A tryptophan, two places along from a cysteine near the start of the chain, is the most distinctive residue of this site on peptide methionine sulfoxide reductase MsrA. Around it lie helices bearing small aliphatic side chains, leucines and a histidine, bordered by loops. The binder is a nanobody of 124 residues.

The target sequence is: MSGIKQATFGAGCFWGAEAAFRVLPGVVDTRVGYAVEAGDESLRIEVVQVDFDPQVLAYSSLIEHFWGLHDPTSVDRQGEHGGVKYRSAIFHTDALQAEQARQAKTALQGSGRLNKPVATVVVPLGRFELADEAHQRYLEKNGLSSCHI

The starting nanobody is: EVQLVESGGGVVQPGGSLRLSCAASGFTFKDLGMYWYRQAAGIERELIASIQVNGFTFYVDSVKGRFTISRDNSENTMYLQMNSLRAEDTGLYYCAALNLPQTGPEPEDVELYWGQGTLVTVSS

All structures and effects described here come from computation, and none has been measured in an experiment. Residues are numbered sequentially along each chain, without an antibody scheme, and mutations are always in the binder.

The first trial changes phenylalanine 56 to tryptophan in CDR2 and, in CDR3, threonine 103 to valine, valine 110 to isoleucine and leucine 112 to phenylalanine. Phe56 lies among the target's Trp67, Gly68, Leu108, Arg113 and Leu114, while the other three meet its Gly79, Leu139 and Val23, respectively. The set is computed to be unfavorable, and the starting design remains the running best. The variant cannot be placed reliably. Added bulk may be responsible, but no single mutation can be blamed.

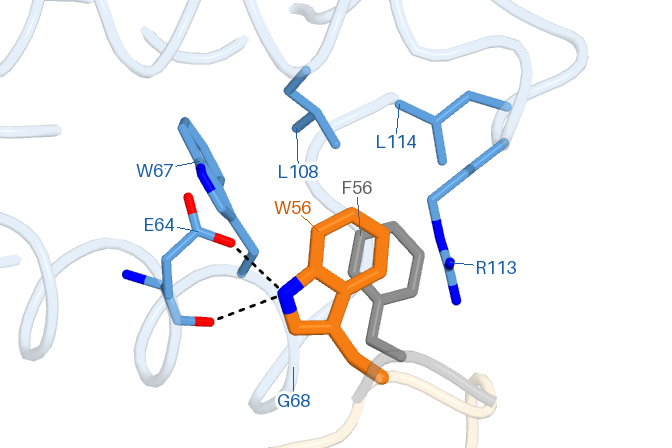
Phenylalanine 56 to tryptophan, with the old side chain gray, the new one orange and target residues, including Trp67, Leu108 and Leu114, blue. Dashes in these pictures mark polar contacts in a single prediction; the description keeps to bonds found in a majority of the models.

The second trial takes glutamine 52 to tyrosine and threonine 57 to serine, both in CDR2. Gln52 rests against the target's Gly68 and Leu69, whereas Thr57 has no lasting contact. The pair is computed to be strongly favorable and is carried forward. Tyr52 keeps both contacts and also packs against and hydrogen-bonds to the target's His65. The binder's Phe58 now reaches that histidine too, although its Val110 leaves the target's Leu139. A ring tipped with a hydroxyl plausibly suits this partly polar helical surface.

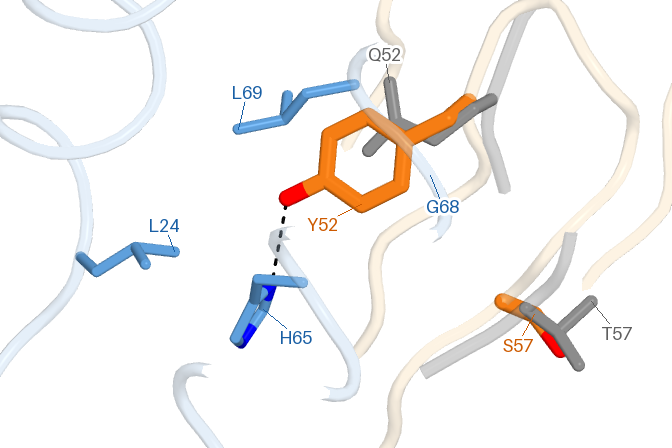
Glutamine 52 to tyrosine and threonine 57 to serine, with the target's His65, Gly68 and Leu69.

In the third trial, asparagine 99 to tyrosine alters a CDR3 residue with no steady hold on the target. This mutation is computed to be favorable and joins the running best. Tyr99 makes no steady contact either, so the contacts do not explain the gain.

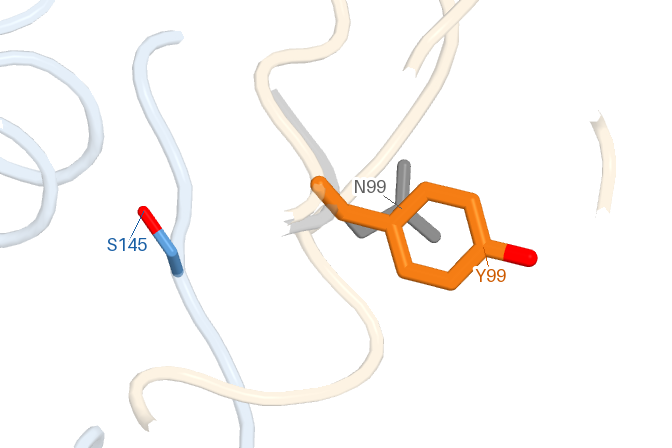
Asparagine 99 to tyrosine, with the target's Ser145.

The fourth trial combines asparagine 54 to histidine in CDR2 with leucine 98 to isoleucine, glutamate 106 to histidine and leucine 112 to tyrosine in CDR3. Asn54 hydrogen-bonds to the target backbone at Trp67 and His70, Leu98 covers the target's Ala20 and Val23, Leu112 shares that valine, and Glu106 has no regular partner. The result is computed to be strongly unfavorable, and no dependable complex emerges. Disrupted backbone hydrogen bonds are one possible cause among several.

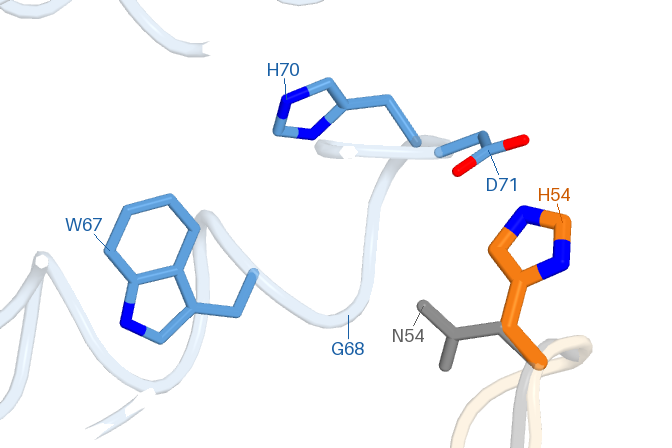
Asparagine 54 to histidine, with the target's Trp67, Gly68 and His70.

Tyrosine 52 to phenylalanine and glutamate 111 to arginine make up the fifth trial. Tyr52 engages the target's His65, Gly68 and Leu69, while Glu111 in CDR3 touches nothing consistently. Together they are computed to be strongly unfavorable, leaving the binder's position uncertain. Phenylalanine lacks the hydrogen-bonding hydroxyl, though the charge reversal could also contribute.

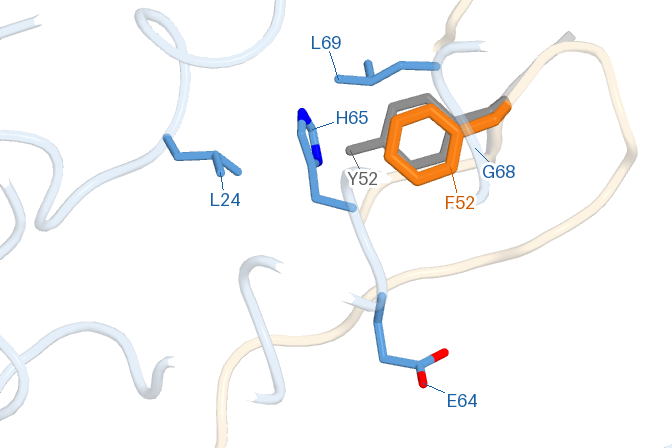
Tyrosine 52 to phenylalanine, with the target's Glu64, His65 and Leu69.

The sixth trial pairs tyrosine 52 to phenylalanine with glycine 55 to leucine. The tyrosine is bonded to the target's His65, and the glycine, also in CDR2, grazes its Arg113. This pairing too is computed to be strongly unfavorable, with no reliable placement. Leucine may strain the loop, but suspicion falls on the mutation shared with the previous trial.

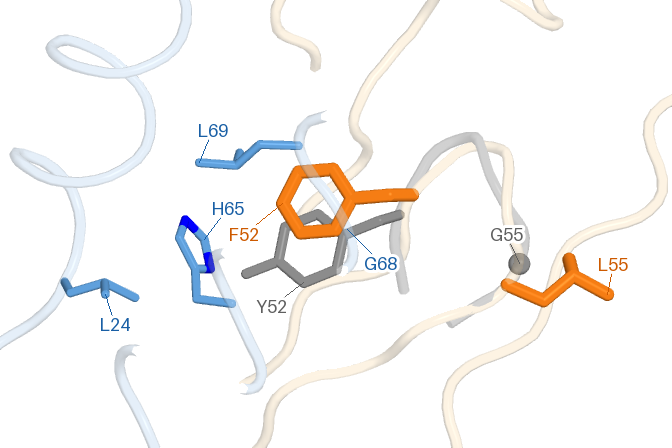
Tyrosine 52 to phenylalanine and glycine 55 to leucine, with the target's His65, Gly68 and Leu69.

Within CDR3, the seventh trial changes leucine 98 to tryptophan and proline 105 to aspartate. Leu98 sits on the target's Ala20 and Val23, and Pro105 brushes its Ser145. The variant is computed to be strongly unfavorable and yields no trustworthy structure of the complex. An indole may be too large against this helix, or the loop may miss the rigidity of proline.

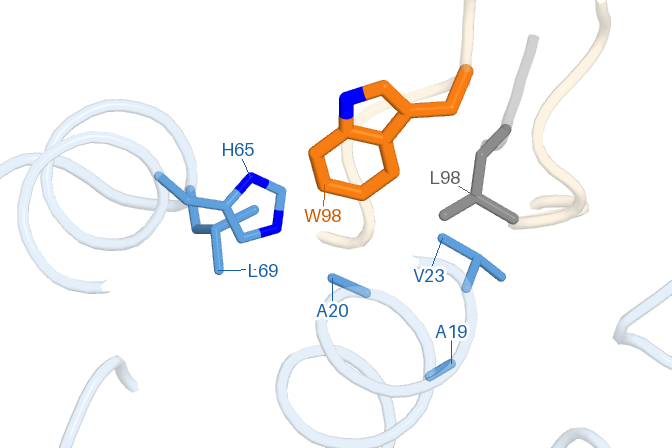
Leucine 98 to tryptophan, with the target's Ala19, Ala20 and Val23.

The eighth trial brings together tyrosine 35 to tryptophan, leucine 98 to asparagine, glycine 104 to alanine and proline 105 to leucine. Tyr35 in CDR1 lightly touches the target's Val23, Leu98 covers its Ala20 and Val23, Pro105 skims its Ser145, and Gly104 has no stable contact. The combination is computed to be strongly unfavorable. The binder shifts, and of the new residues only Leu105 reaches the target, faintly, at His81. Contacts appear with the target's Leu24, Pro25 and Arg113, but Tyr52 loses the target's Leu69, and Asn54 its Gly68 and His70. Polar asparagine may be a poor match for the aliphatic patch, although its effect is not isolated.

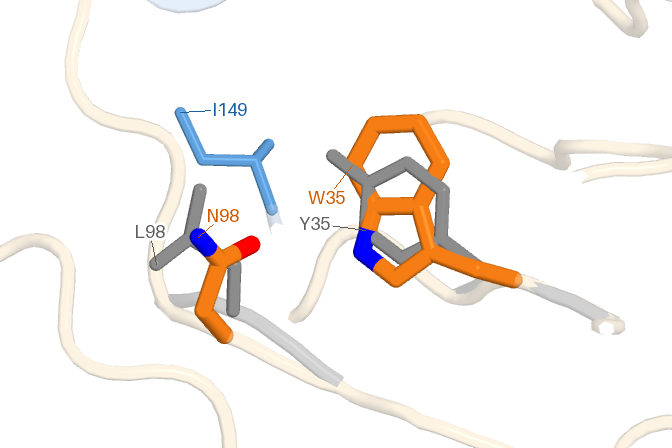
Leucine 98 to asparagine and tyrosine 35 to tryptophan, with the target's Ile149.

Serine 50 to threonine, the ninth trial, adds a methyl group to a CDR2 residue at the edge of the target's His65. It is computed to be strongly unfavorable. Thr50 has no steady contact, and as the binder moves, Phe58 parts from the target's His65 and Leu112 from its Val23. In this background, the branched side chain may disturb its neighbors.

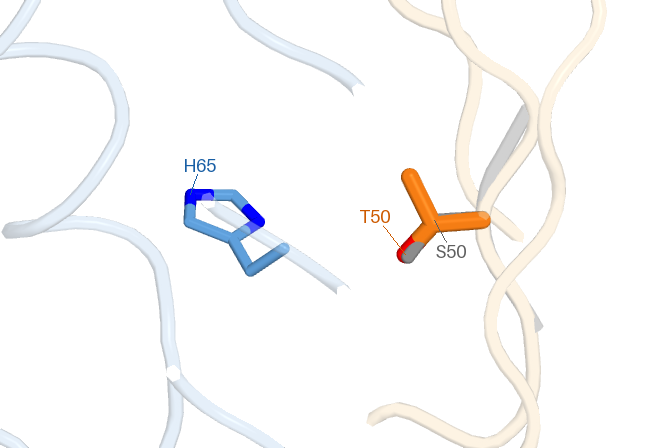
Serine 50 to threonine, with the target's His65.

The tenth trial makes tyrosine 52 to phenylalanine alone, at the contact with the target's His65, Gly68 and Leu69. Removing the hydroxyl is computed to be strongly unfavorable. The ring still meets all three residues, and the binder's Tyr35 settles on the target's Val23, but the binder shifts and the hydrogen bond is gone. That bond therefore seems to supply much of the tyrosine's advantage.

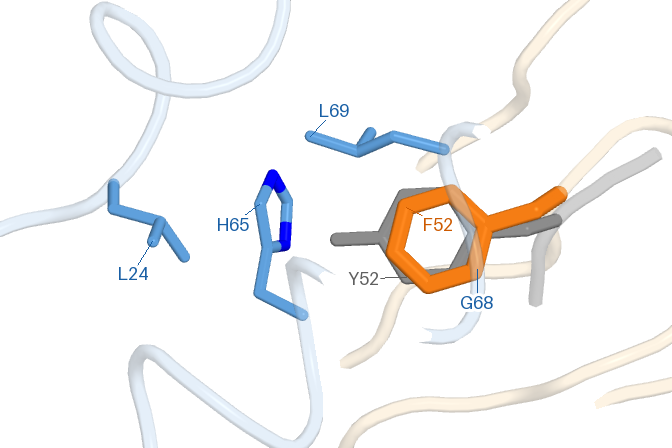
Tyrosine 52 to phenylalanine, with the target's Leu24, His65, Gly68 and Leu69.

In the eleventh trial, proline 101 to glycine changes a CDR3 residue without a persistent target partner. The effect is computed to be roughly neutral, and the running best stands. Gly101 finds no partner either, suggesting a tolerant position.

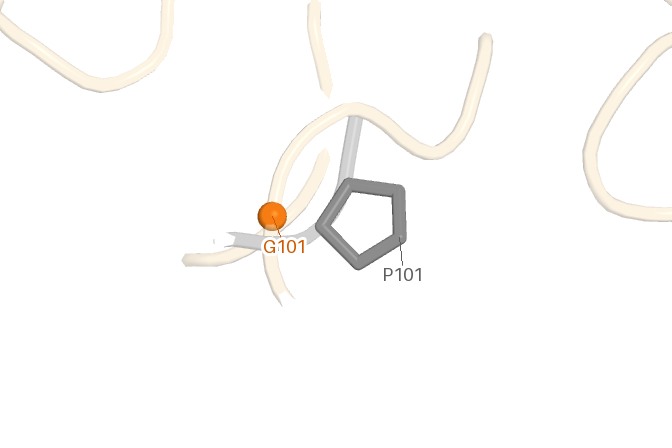
Proline 101 to glycine, with no target residue near enough to draw.

The twelfth trial changes tyrosine 35 to aspartate and leucine 100 to tyrosine. Both original residues touch the target only lightly, the first at Val23 and the second, from CDR3, at Gly16, Ala20 and Leu69. The two are computed to be strongly unfavorable, and the binder has no well-defined placement. A charge beside a nonpolar patch, or a large ring crowding the helix, could account for this.

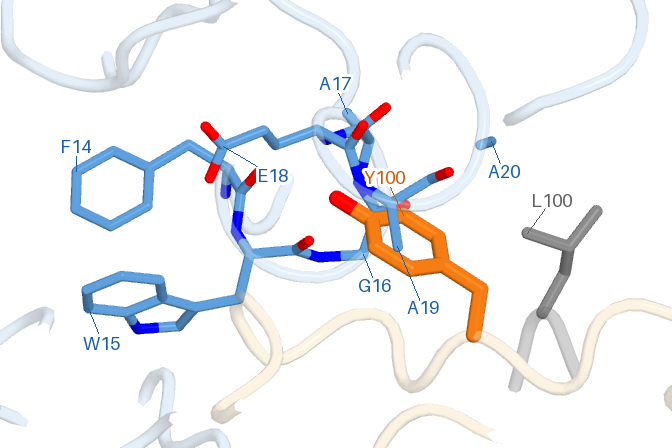
Leucine 100 to tyrosine, with the target's Trp15, Gly16, Ala19 and Ala20.

Serine 57 to threonine, in the thirteenth trial, restores the starting residue where serine just reaches the target's Arg113. The reversal is computed to be about neutral and is not kept. The binder shifts, and Thr57 has no lasting contact. By inference, the gain in the second trial belongs mainly to Tyr52.

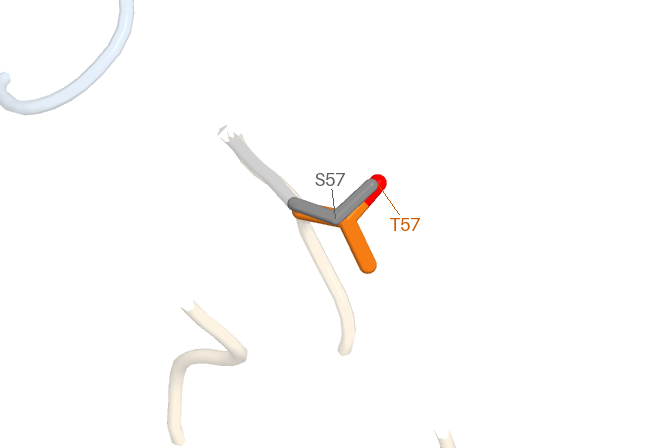
Serine 57 to threonine, with no target residue close enough to show.

The fourteenth trial takes tyrosine 52 to methionine and phenylalanine 56 to glutamate. Tyr52 bonds to the target's His65, and Phe56 nestles among its Trp67, Leu108, Arg113 and Leu114. Replacing both rings is computed to be strongly unfavorable, with no credible arrangement of the complex. Methionine cannot reproduce the hydroxyl's bond, and glutamate probably suits the largely hydrophobic pocket poorly, despite the arginine.

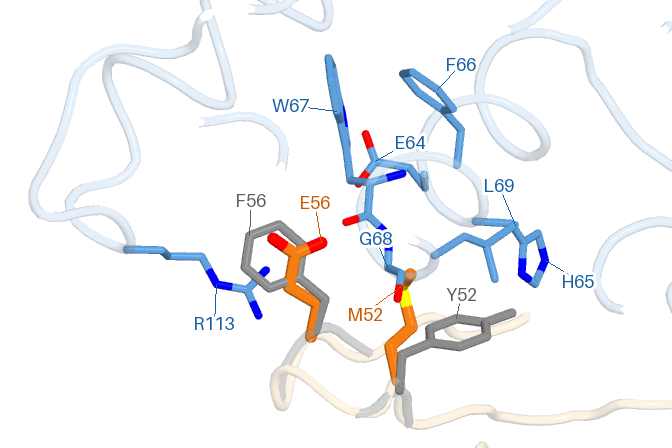
Phenylalanine 56 to glutamate and tyrosine 52 to methionine, with the target's His65, Trp67 and Arg113.

The fifteenth trial, tyrosine 52 to serine, shortens the side chain that spans the target's His65, Gly68 and Leu69. It is computed to be strongly unfavorable, and the binder cannot be located with confidence. A hydroxyl alone appears insufficient, presumably because the ring provides both reach and packing.

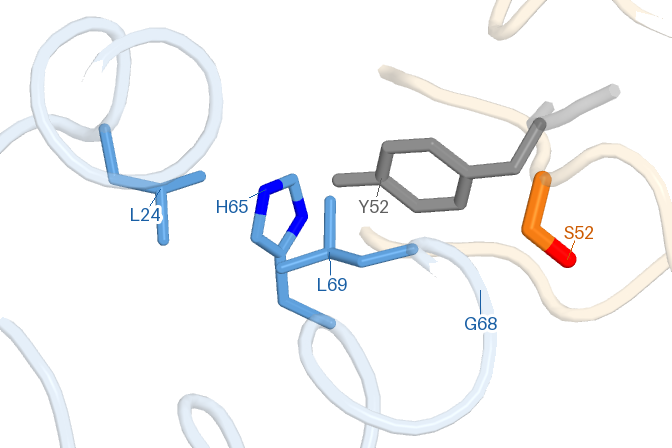
Tyrosine 52 to serine, with the target's His65, Gly68 and Leu69.

The sixteenth trial combines serine 50 to threonine, serine 57 to threonine, proline 101 to glycine and valine 110 to tryptophan. The serines graze the target's His65 and Arg113, respectively, Pro101 has no steady partner, and Val110 by now rests on the target's Ala19. The set is computed to be favorable, and all four mutations enter the running best. The binder shifts and Trp110 lies against the target's Trp15, while the other three make no stable contact. Aromatic packing is a plausible source of the gain, but no variant isolates it. Since threonine 50 is costly alone, its effect evidently depends on context.

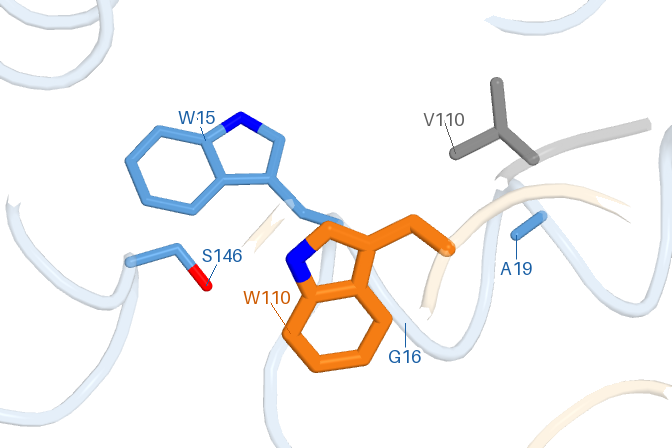
Valine 110 to tryptophan, with the target's Trp15, Gly16 and Ala19.

The seventeenth trial changes glycine 33 to alanine, tyrosine 52 to phenylalanine, glycine 101 to asparagine and tryptophan 110 to leucine. The glycines, in CDR1 and CDR3, have no regular contacts, while Tyr52 bonds to the target's His65 and Trp110 meets its Trp15. This variant is computed to be unfavorable. Phe52 and Leu110 keep their packing partners in a shifted complex, and Ala33 and Asn101 gain none. The missing hydrogen bond is again a likely contributor.

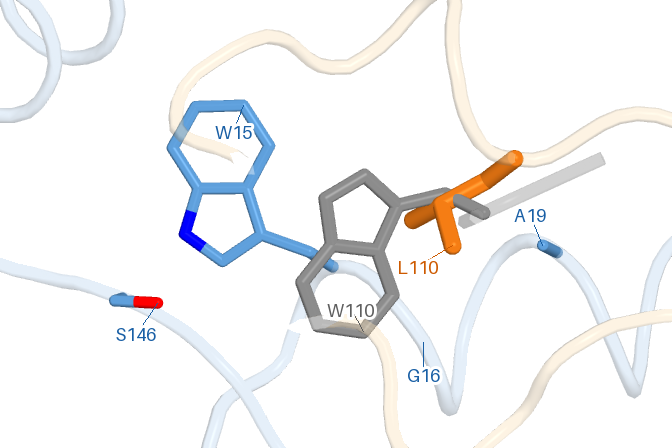
Tryptophan 110 to leucine, with the target's Trp15, Gly16 and Ala19.

The eighteenth trial takes tyrosine 35 to valine, phenylalanine 56 to leucine, phenylalanine 58 to serine and glutamine 102 to tyrosine. On the target, the three rings respectively cover Val23, the pocket around Trp67, and Ser61 with His65. Gln102 in CDR3 lies against the target's Gly12 and His81, with a backbone hydrogen bond to the latter. The changes are computed to be strongly unfavorable, and no reliable complex results. Losing three rings at once probably strips away too much packing, though Tyr102 may also fit poorly.

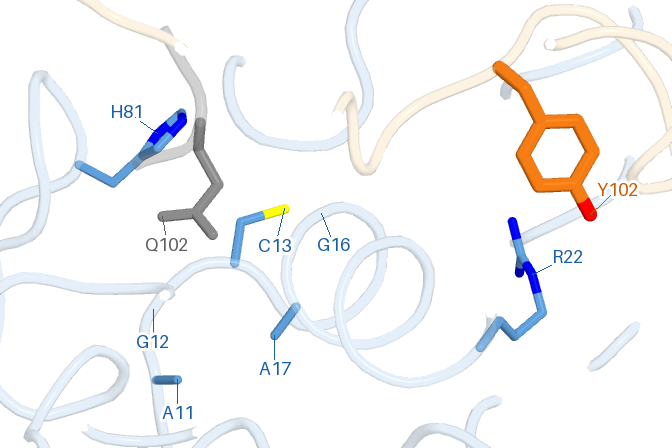
Glutamine 102 to tyrosine, with the target's Gly12, Cys13 and His81.

The best design overall is that of the sixteenth trial, which is computed to be far more favorable than the start and has a confidently predicted interface. It differs from the start by Thr50, Tyr52, Tyr99, Gly101 and Trp110, position 57 having returned to threonine.

Its sequence is: EVQLVESGGGVVQPGGSLRLSCAASGFTFKDLGMYWYRQAAGIERELIATIYVNGFTFYVDSVKGRFTISRDNSENTMYLQMNSLRAEDTGLYYCAALYLGQTGPEPEDWELYWGQGTLVTVSS

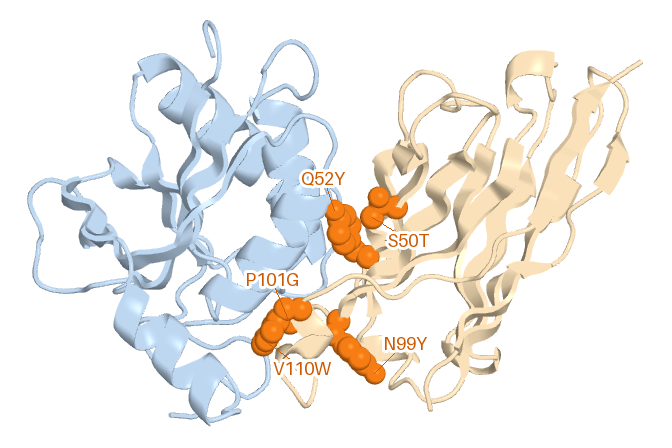
The whole final complex, with the target pale blue, the binder pale orange and side chains that differ from the start as orange spheres.

Against this target, the predictions favor an aromatic CDR2 laid along the helix bearing His65. The clearest preference is for tyrosine at binder position 52, which supplies both a ring and a hydrogen bond to that histidine. Beside it, Asn54 bonds to the target backbone, Phe56 fills the pocket formed by the target's Trp67, Leu108, Arg113 and Leu114, and Phe58 covers its Ser61 and His65. The binder's Tyr35, Leu98 and Leu112 offer nonpolar surface to the target's Ala19, Ala20 and Val23, and framework Leu47 meets its Pro25. From CDR3, Gln102 reaches the target's Gly12 and His81, and Trp110 its Trp15. Support for these other positions comes only from modelled contacts and combined mutations, whereas Tyr99 is favored in its own right without any steady contact. The predictions disfavor removing either the ring or the hydroxyl at position 52, and introducing threonine 50 alone. They also weigh against combinations that put charge at 35 or 56, replace Asn54 or Leu98, or resize the phenylalanines of CDR2.